Client: Which surface of the target, a WYL domain-containing protein from Alphaproteobacteria, does this antibody Fv cover?

Consultant: Its N-terminus and first helix, plus a later helix-and-loop stretch and part of a C-terminal strand. Every structure and outcome here is computed, with binding predicted from a modelled interface rather than measured.

Client: The target sequence is: MSDPRLKLLEAIAHKKIVAASYNGATIRLAPHLLFQRHGDLFLSALNLSKNWRSEDEKQLGQFKLAGLATLELIDENFTPLPSYEAQPPRSDDVLVLGV

The starting design is: VH: QVQLVQSGAEVKKPGSSVKVSCKASGYNVRDYVTHWVRQAPGQGLEWIGYIFAKARLTEYNQNFKDKATITADESTNTAYMELSSLRSEDTAFYFCARTYRTTVYWGQGTTVTVSS VL: DIQLTQSPSSLSASVGDRVTMSCKSSQSLFDKLNGKNMLAWYQQKPGKAPKLLIYWASRLQSGVPSRFSGSGSGTDFTLTISSLQPEDIATYYCHQSASGHTFGGGTKLEIK

Consultant: Binder residues carry HC or LC, for heavy or light chain, and are numbered sequentially along each. Unlabelled residues are the target's.

Client: HC Ala55 rests against Leu97, and HC Leu57 grazes Leu6 and Leu9. Is binding preserved with HC Ala55→Asn and HC Leu57→Gln?

Consultant: Essentially preserved, by prediction, so the starting design stays. The asparagine hydrogen-bonds to Val96's backbone and the glutamine stays peripheral. This edge seems to tolerate polar groups.

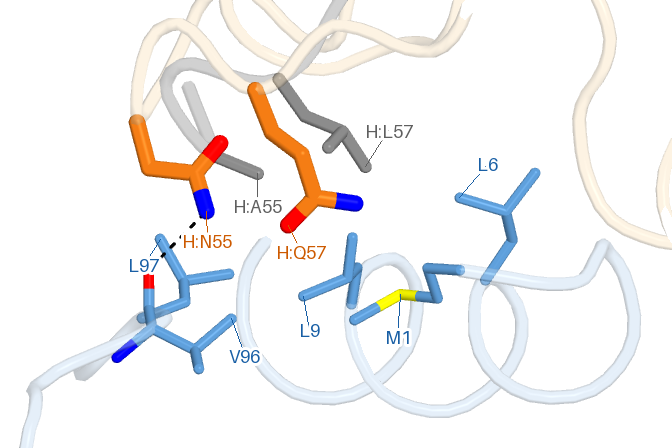
HC Ala55→Asn and HC Leu57→Gln near Leu6, Leu9, Val96 and Leu97, with old side chains gray, new ones orange and target residues blue. The close-ups each come from a single predicted structure, whose polar contacts are dashed; the discussion ignores those that don't recur across predictions.

Client: HC Lys54 lies against Ala13 and hydrogen-bonds to its backbone. Is HC Lys54→Val with HC Ala55→Val harmful or helpful?

Consultant: Predicted harmful. HC Val55 reaches Leu9 and Leu97, but HC Val54 only skims Ala13, and HC Phe52 loses that contact. Two branched side chains may fit this turn poorly.

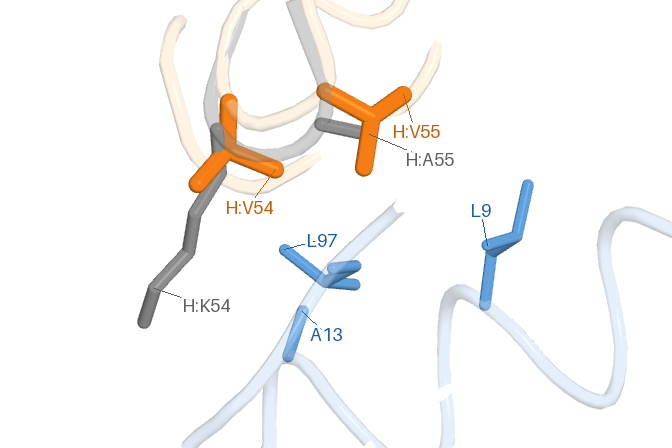
HC Lys54→Val and HC Ala55→Val beside Leu9, Ala13 and Leu97.

Client: HC Tyr100 sits against Glu10 and His14. What do you expect from HC Tyr100→Lys?

Consultant: Binding is likely far weaker in the model. Lysine hardly reaches Glu10, and HC Arg101 loses its hydrogen bond to Leu73's backbone. A complementary charge apparently cannot replace the ring's broad face.

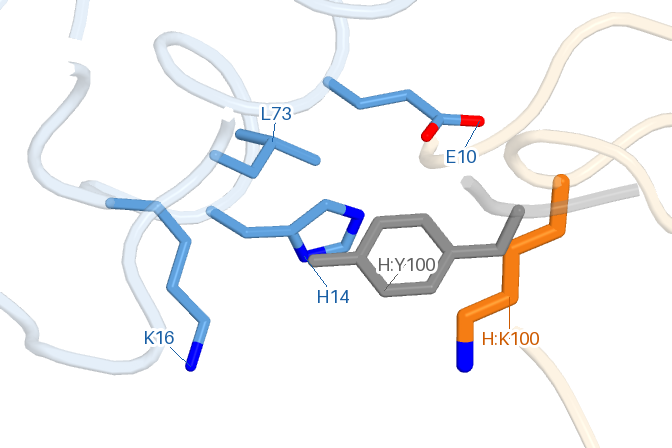
HC Tyr100→Lys with Glu10, His14, Lys16 and Leu73.

Client: LC Tyr55, in the framework, has no steady target contact. Does binding survive LC Tyr55→Trp together with HC Leu57→Gly?

Consultant: It's predicted to drop. Neither new residue holds a target contact. Glycine might loosen its loop, or tryptophan crowd its neighbours, but the contacts don't settle it.

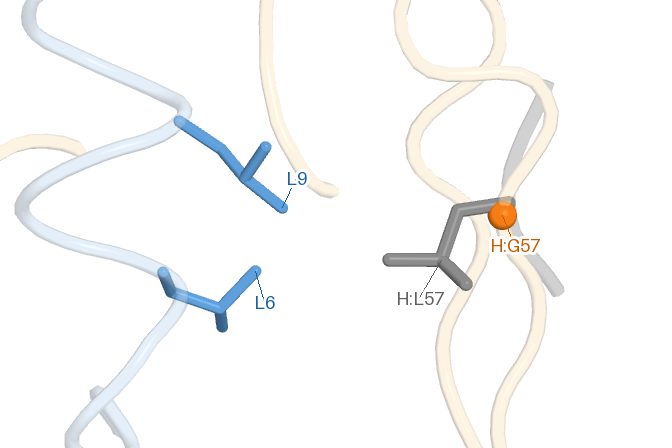
HC Leu57→Gly near Leu6 and Leu9.

Client: LC Ser97 touches Ser2 and hydrogen-bonds to its backbone. Do LC Ser97→Trp and HC Tyr100→His help or harm?

Consultant: The predicted harm is large. Tryptophan keeps the bond and adds Met1, but histidine only brushes Glu10, and HC Arg101 loses its bonds to Glu10 and Leu73. Given the lysine variant, I suspect the missing tyrosine.

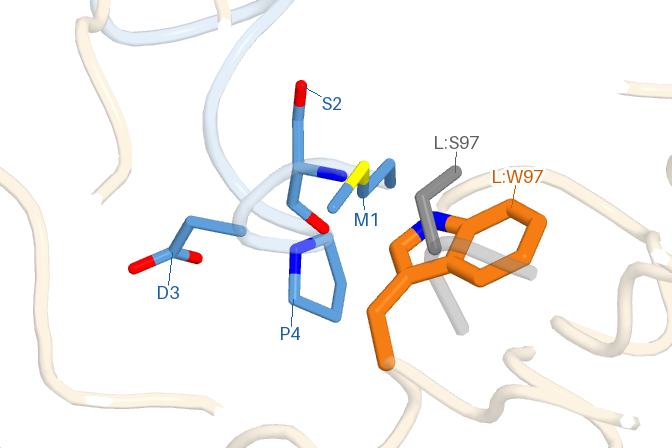
LC Ser97→Trp beside Met1, Ser2, Asp3 and Pro4.

Client: What is the forecast for LC Ser97→Asn alone, at that same Ser2 contact?

Consultant: Likely comparable to the best design so far. Asparagine makes only glancing contact with Ser2, so the serine's hydrogen bond looks dispensable.

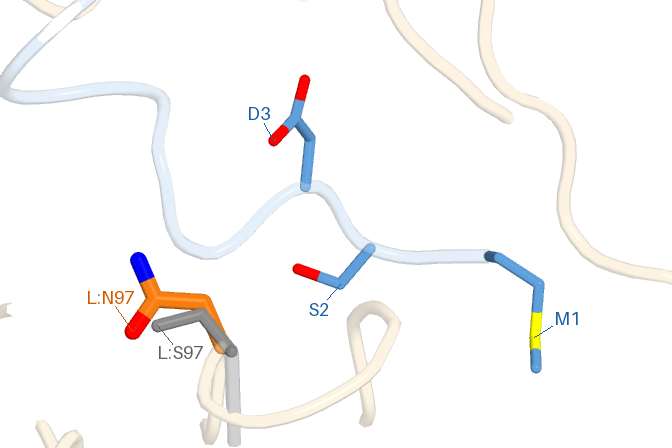
LC Ser97→Asn near Met1, Ser2 and Asp3.

Client: Back to the contacts with Ala13, Glu10 and His14: is binding retained with HC Lys54→Pro and HC Tyr100→Glu?

Consultant: No, predicted binding falls sharply. Proline barely meets Ala13, and glutamate has no stable contact. Repulsion from Glu10 could add to the loss of the ring, though proline may contribute too.

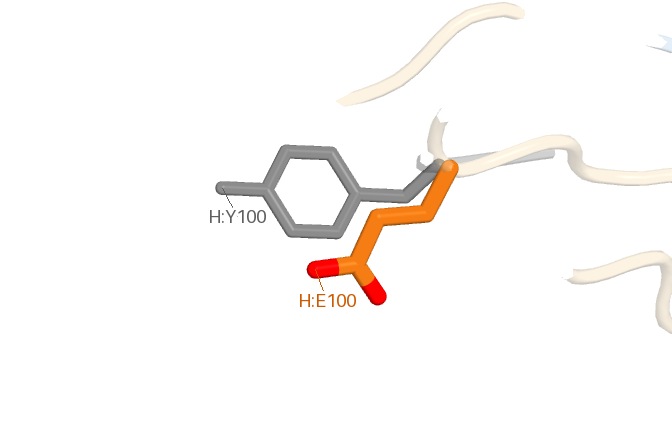
HC Tyr100→Glu, with the old binder laid onto the new pose and no target residue near enough to draw.

Client: HC Tyr50 hydrogen-bonds to Asp3 and touches Leu6, while HC Phe52 covers Leu9, Glu10 and Ala13. Are HC Tyr50→Gln and HC Phe52→Gly harmful or helpful?

Consultant: Very harmful in the prediction, which yields no reliable pose. Removing both rings probably strips away much of the nonpolar contact with the helix, though their shares can't be separated.

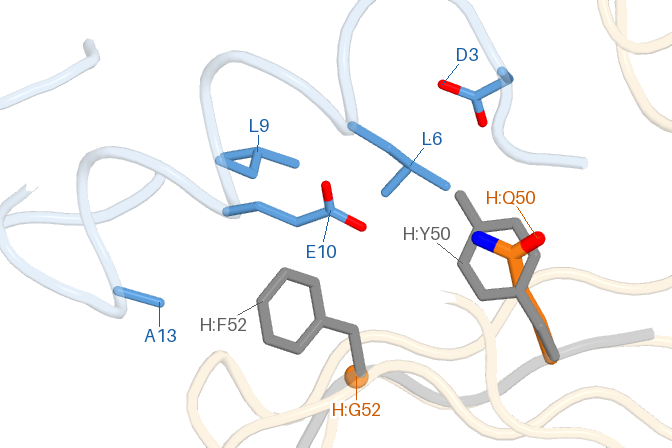
HC Tyr50→Gln and HC Phe52→Gly, laid onto the earlier design's pose, with Asp3, Leu6, Leu9, Glu10 and Ala13.

Client: What should I expect from HC Leu57→Ile, where leucine skirts Leu6 and Leu9?

Consultant: Similar predicted binding. Isoleucine just grazes Arg5 and Leu9, so reshaping this marginal contact seems to matter little.

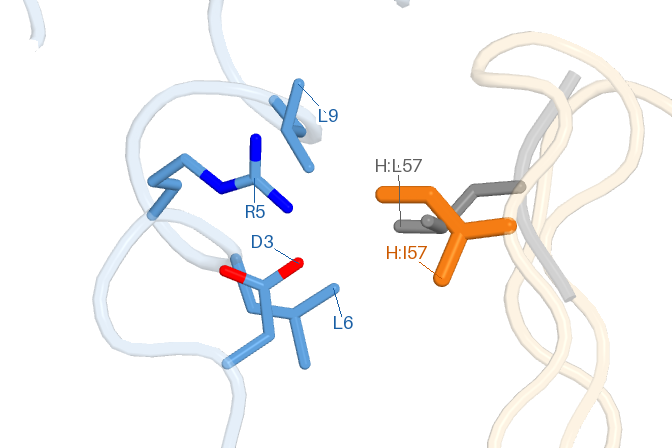
HC Leu57→Ile among Asp3, Arg5, Leu6 and Leu9.

Client: LC Asp31 leans on Pro4. Does binding hold with LC Asp31→Val?

Consultant: Essentially yes, as modelled. Valine still meets Pro4, while LC Asn34 loses its hydrogen bonds to Pro4's backbone and Lys7. Those bonds may be worth little.

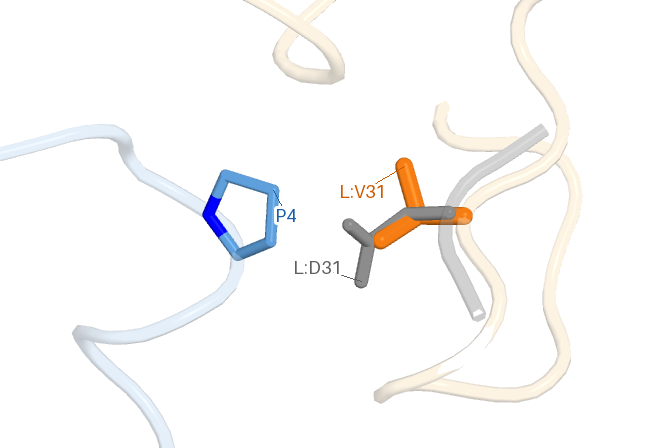
LC Asp31→Val next to Pro4.

Client: HC Tyr32 rests on His14. Does HC Tyr32→Phe help or hurt?

Consultant: Neither; it's predicted to be roughly neutral. Phenylalanine keeps the contact, suggesting the hydroxyl is unnecessary.

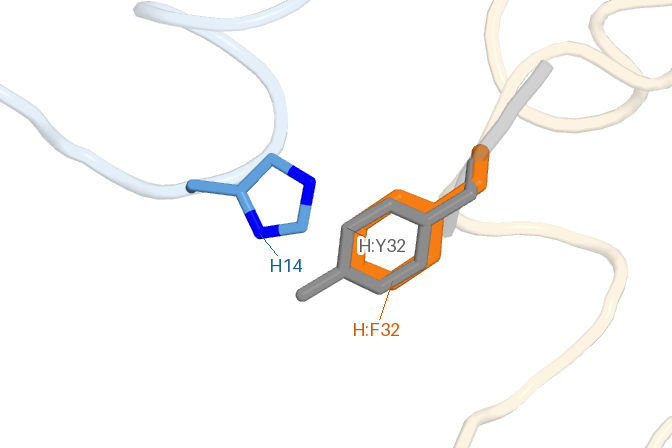
HC Tyr32→Phe next to His14.

Client: LC Ala98 lightly touches Pro4. What is the outlook for LC Ala98→Val with HC Lys54→Ile, at the Ala13 contact?

Consultant: Probably comparable, by the model, so the starting design remains the best so far. Valine stays marginal. Isoleucine lies against Ala13 without lysine's hydrogen bond, so that bond appears optional.

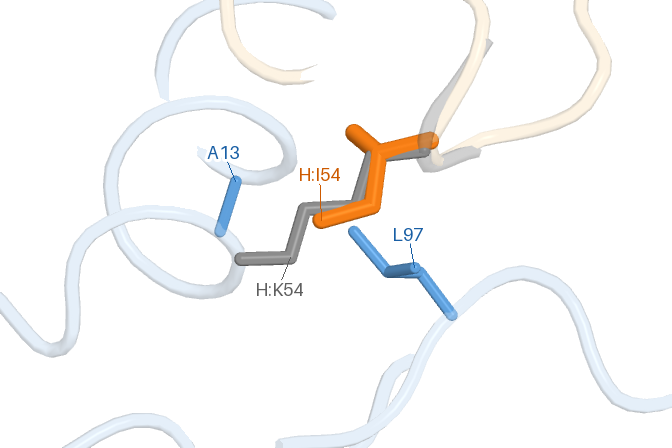
HC Lys54→Ile with Ala13 and Leu97.

Client: LC Lys32 touches Ala69 and bonds to the backbones of Ala66 and Thr70. LC Asn34 touches Pro4 and bonds to its backbone and to Lys7. Is binding preserved with LC Lys32→Arg and LC Asn34→Leu?

Consultant: Preserved and improved, in the prediction, so both swaps carry forward. Arginine repeats lysine's contacts, while leucine nestles against Pro4, Lys7 and Leu71. LC Met38 also reaches Pro4, and the HC Arg101 backbone bonds to Lys7. Filling a largely nonpolar patch plausibly explains the gain, but neither swap appears alone.

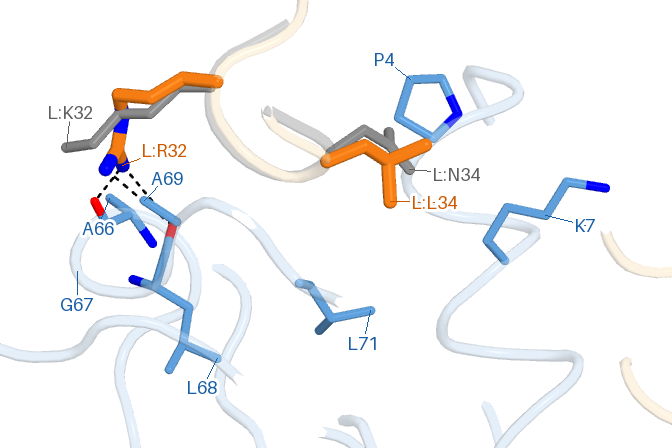
LC Lys32→Arg and LC Asn34→Leu with Pro4, Lys7, Ala66, Ala69 and Leu71.

Client: On that new design, are HC Lys54→Leu and LC Asp31→Ile, facing Ala13 and Pro4 respectively, harmful or helpful?

Consultant: Harmful, the model suggests. Both keep their partners, but lysine's hydrogen bond goes and LC Met38 leaves Pro4. Similar swaps are tolerated in the starting design, so the cause is unclear; crowding around Pro4 is one possibility.

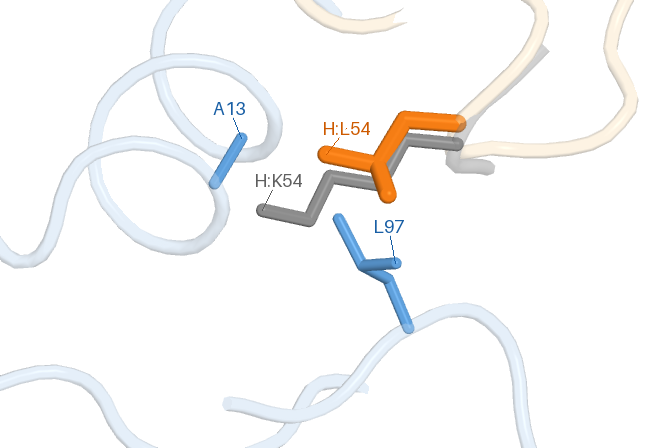
HC Lys54→Leu near Ala13 and Leu97.

Client: HC Arg101 now bonds to Lys7 and Glu10 through its backbone, touches Leu73 and bonds to that residue's backbone, and forms a salt bridge with Asp75. What do you expect from HC Arg101→Tyr?

Consultant: Likely stronger predicted binding, making this the best design so far. Tyrosine gives up the salt bridge but keeps the hydrogen bonds and lies against both Lys7 and Leu73. A neutral ring probably suits lysine's aliphatic stem better than another positive charge does.

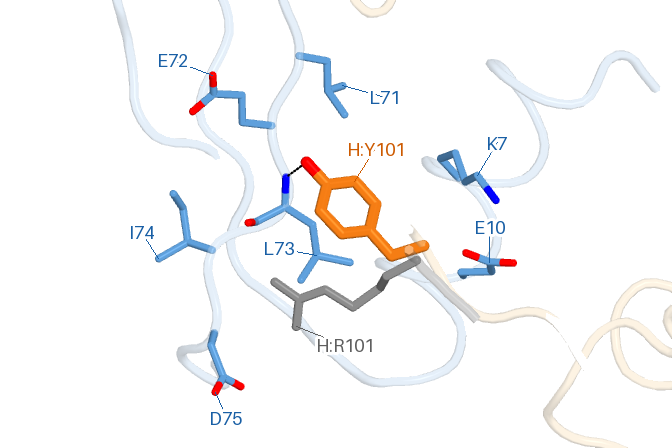
HC Arg101→Tyr with Lys7, Glu10, Leu73 and Asp75.

Client: HC Tyr50 now bonds to Met1's backbone and touches Leu6, and HC Tyr32 still meets His14. Is binding maintained with HC Tyr32→Ile and HC Tyr50→Phe?

Consultant: No, the prediction is weaker. Isoleucine scarcely reaches His14, and phenylalanine keeps Leu6 but lacks the hydroxyl to bond with Met1. Either loss could be responsible.

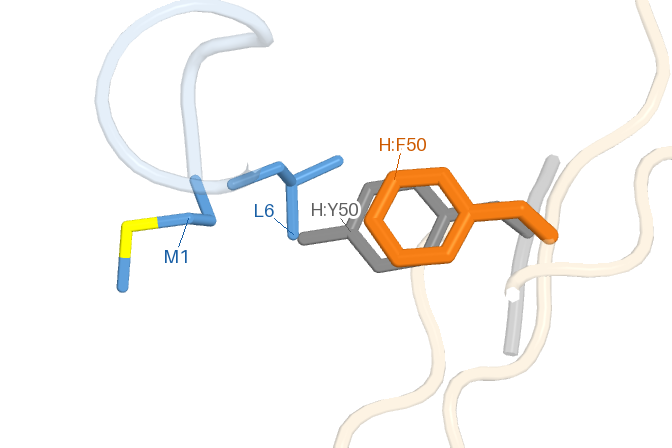
HC Tyr50→Phe beside Met1 and Leu6.

Client: Which design comes out best overall?

Consultant: The one carrying LC Lys32→Arg, LC Asn34→Leu and HC Arg101→Tyr. Its modelled interface is confident, and its predicted binding is far better than the starting design's.

Its sequence is: VH: QVQLVQSGAEVKKPGSSVKVSCKASGYNVRDYVTHWVRQAPGQGLEWIGYIFAKARLTEYNQNFKDKATITADESTNTAYMELSSLRSEDTAFYFCARTYYTTVYWGQGTTVTVSS VL: DIQLTQSPSSLSASVGDRVTMSCKSSQSLFDRLLGKNMLAWYQQKPGKAPKLLIYWASRLQSGVPSRFSGSGSGTDFTLTISSLQPEDIATYYCHQSASGHTFGGGTKLEIK

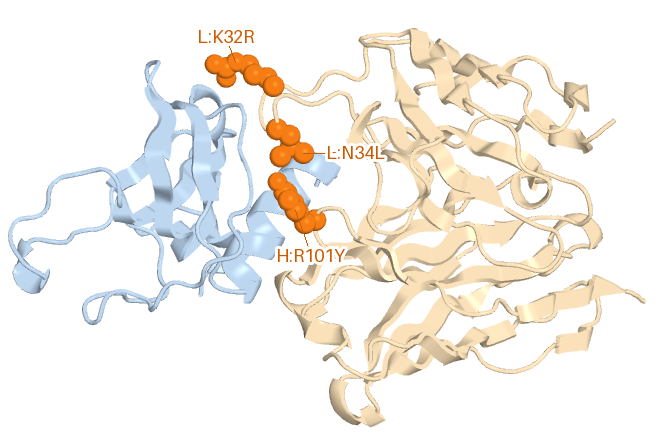
The final complex, with the target pale blue, the binder pale orange and the changed side chains as orange spheres.

Client: So what does this target want from a binder?

Consultant: The predictions favor aromatic rings along the first helix: HC Tyr100 over Glu10 and His14, HC Tyr101 against Lys7 and Leu73, HC Tyr50 and HC Phe52 over Leu6 and Leu9, and tyrosine or phenylalanine at HC 32. They also favor nonpolar LC Leu34 against Pro4 and Leu71, alongside LC Arg32, with LC Arg32 and LC Leu33 pairing backbones with Thr70 and Leu71.

HC 55, HC 57 and LC 97 tolerate some variation without predicted gain, and lysine remains the safest choice at HC 54. Avoid trading HC Tyr100 for a charged or smaller side chain, or removing the HC 50 and HC 52 rings together.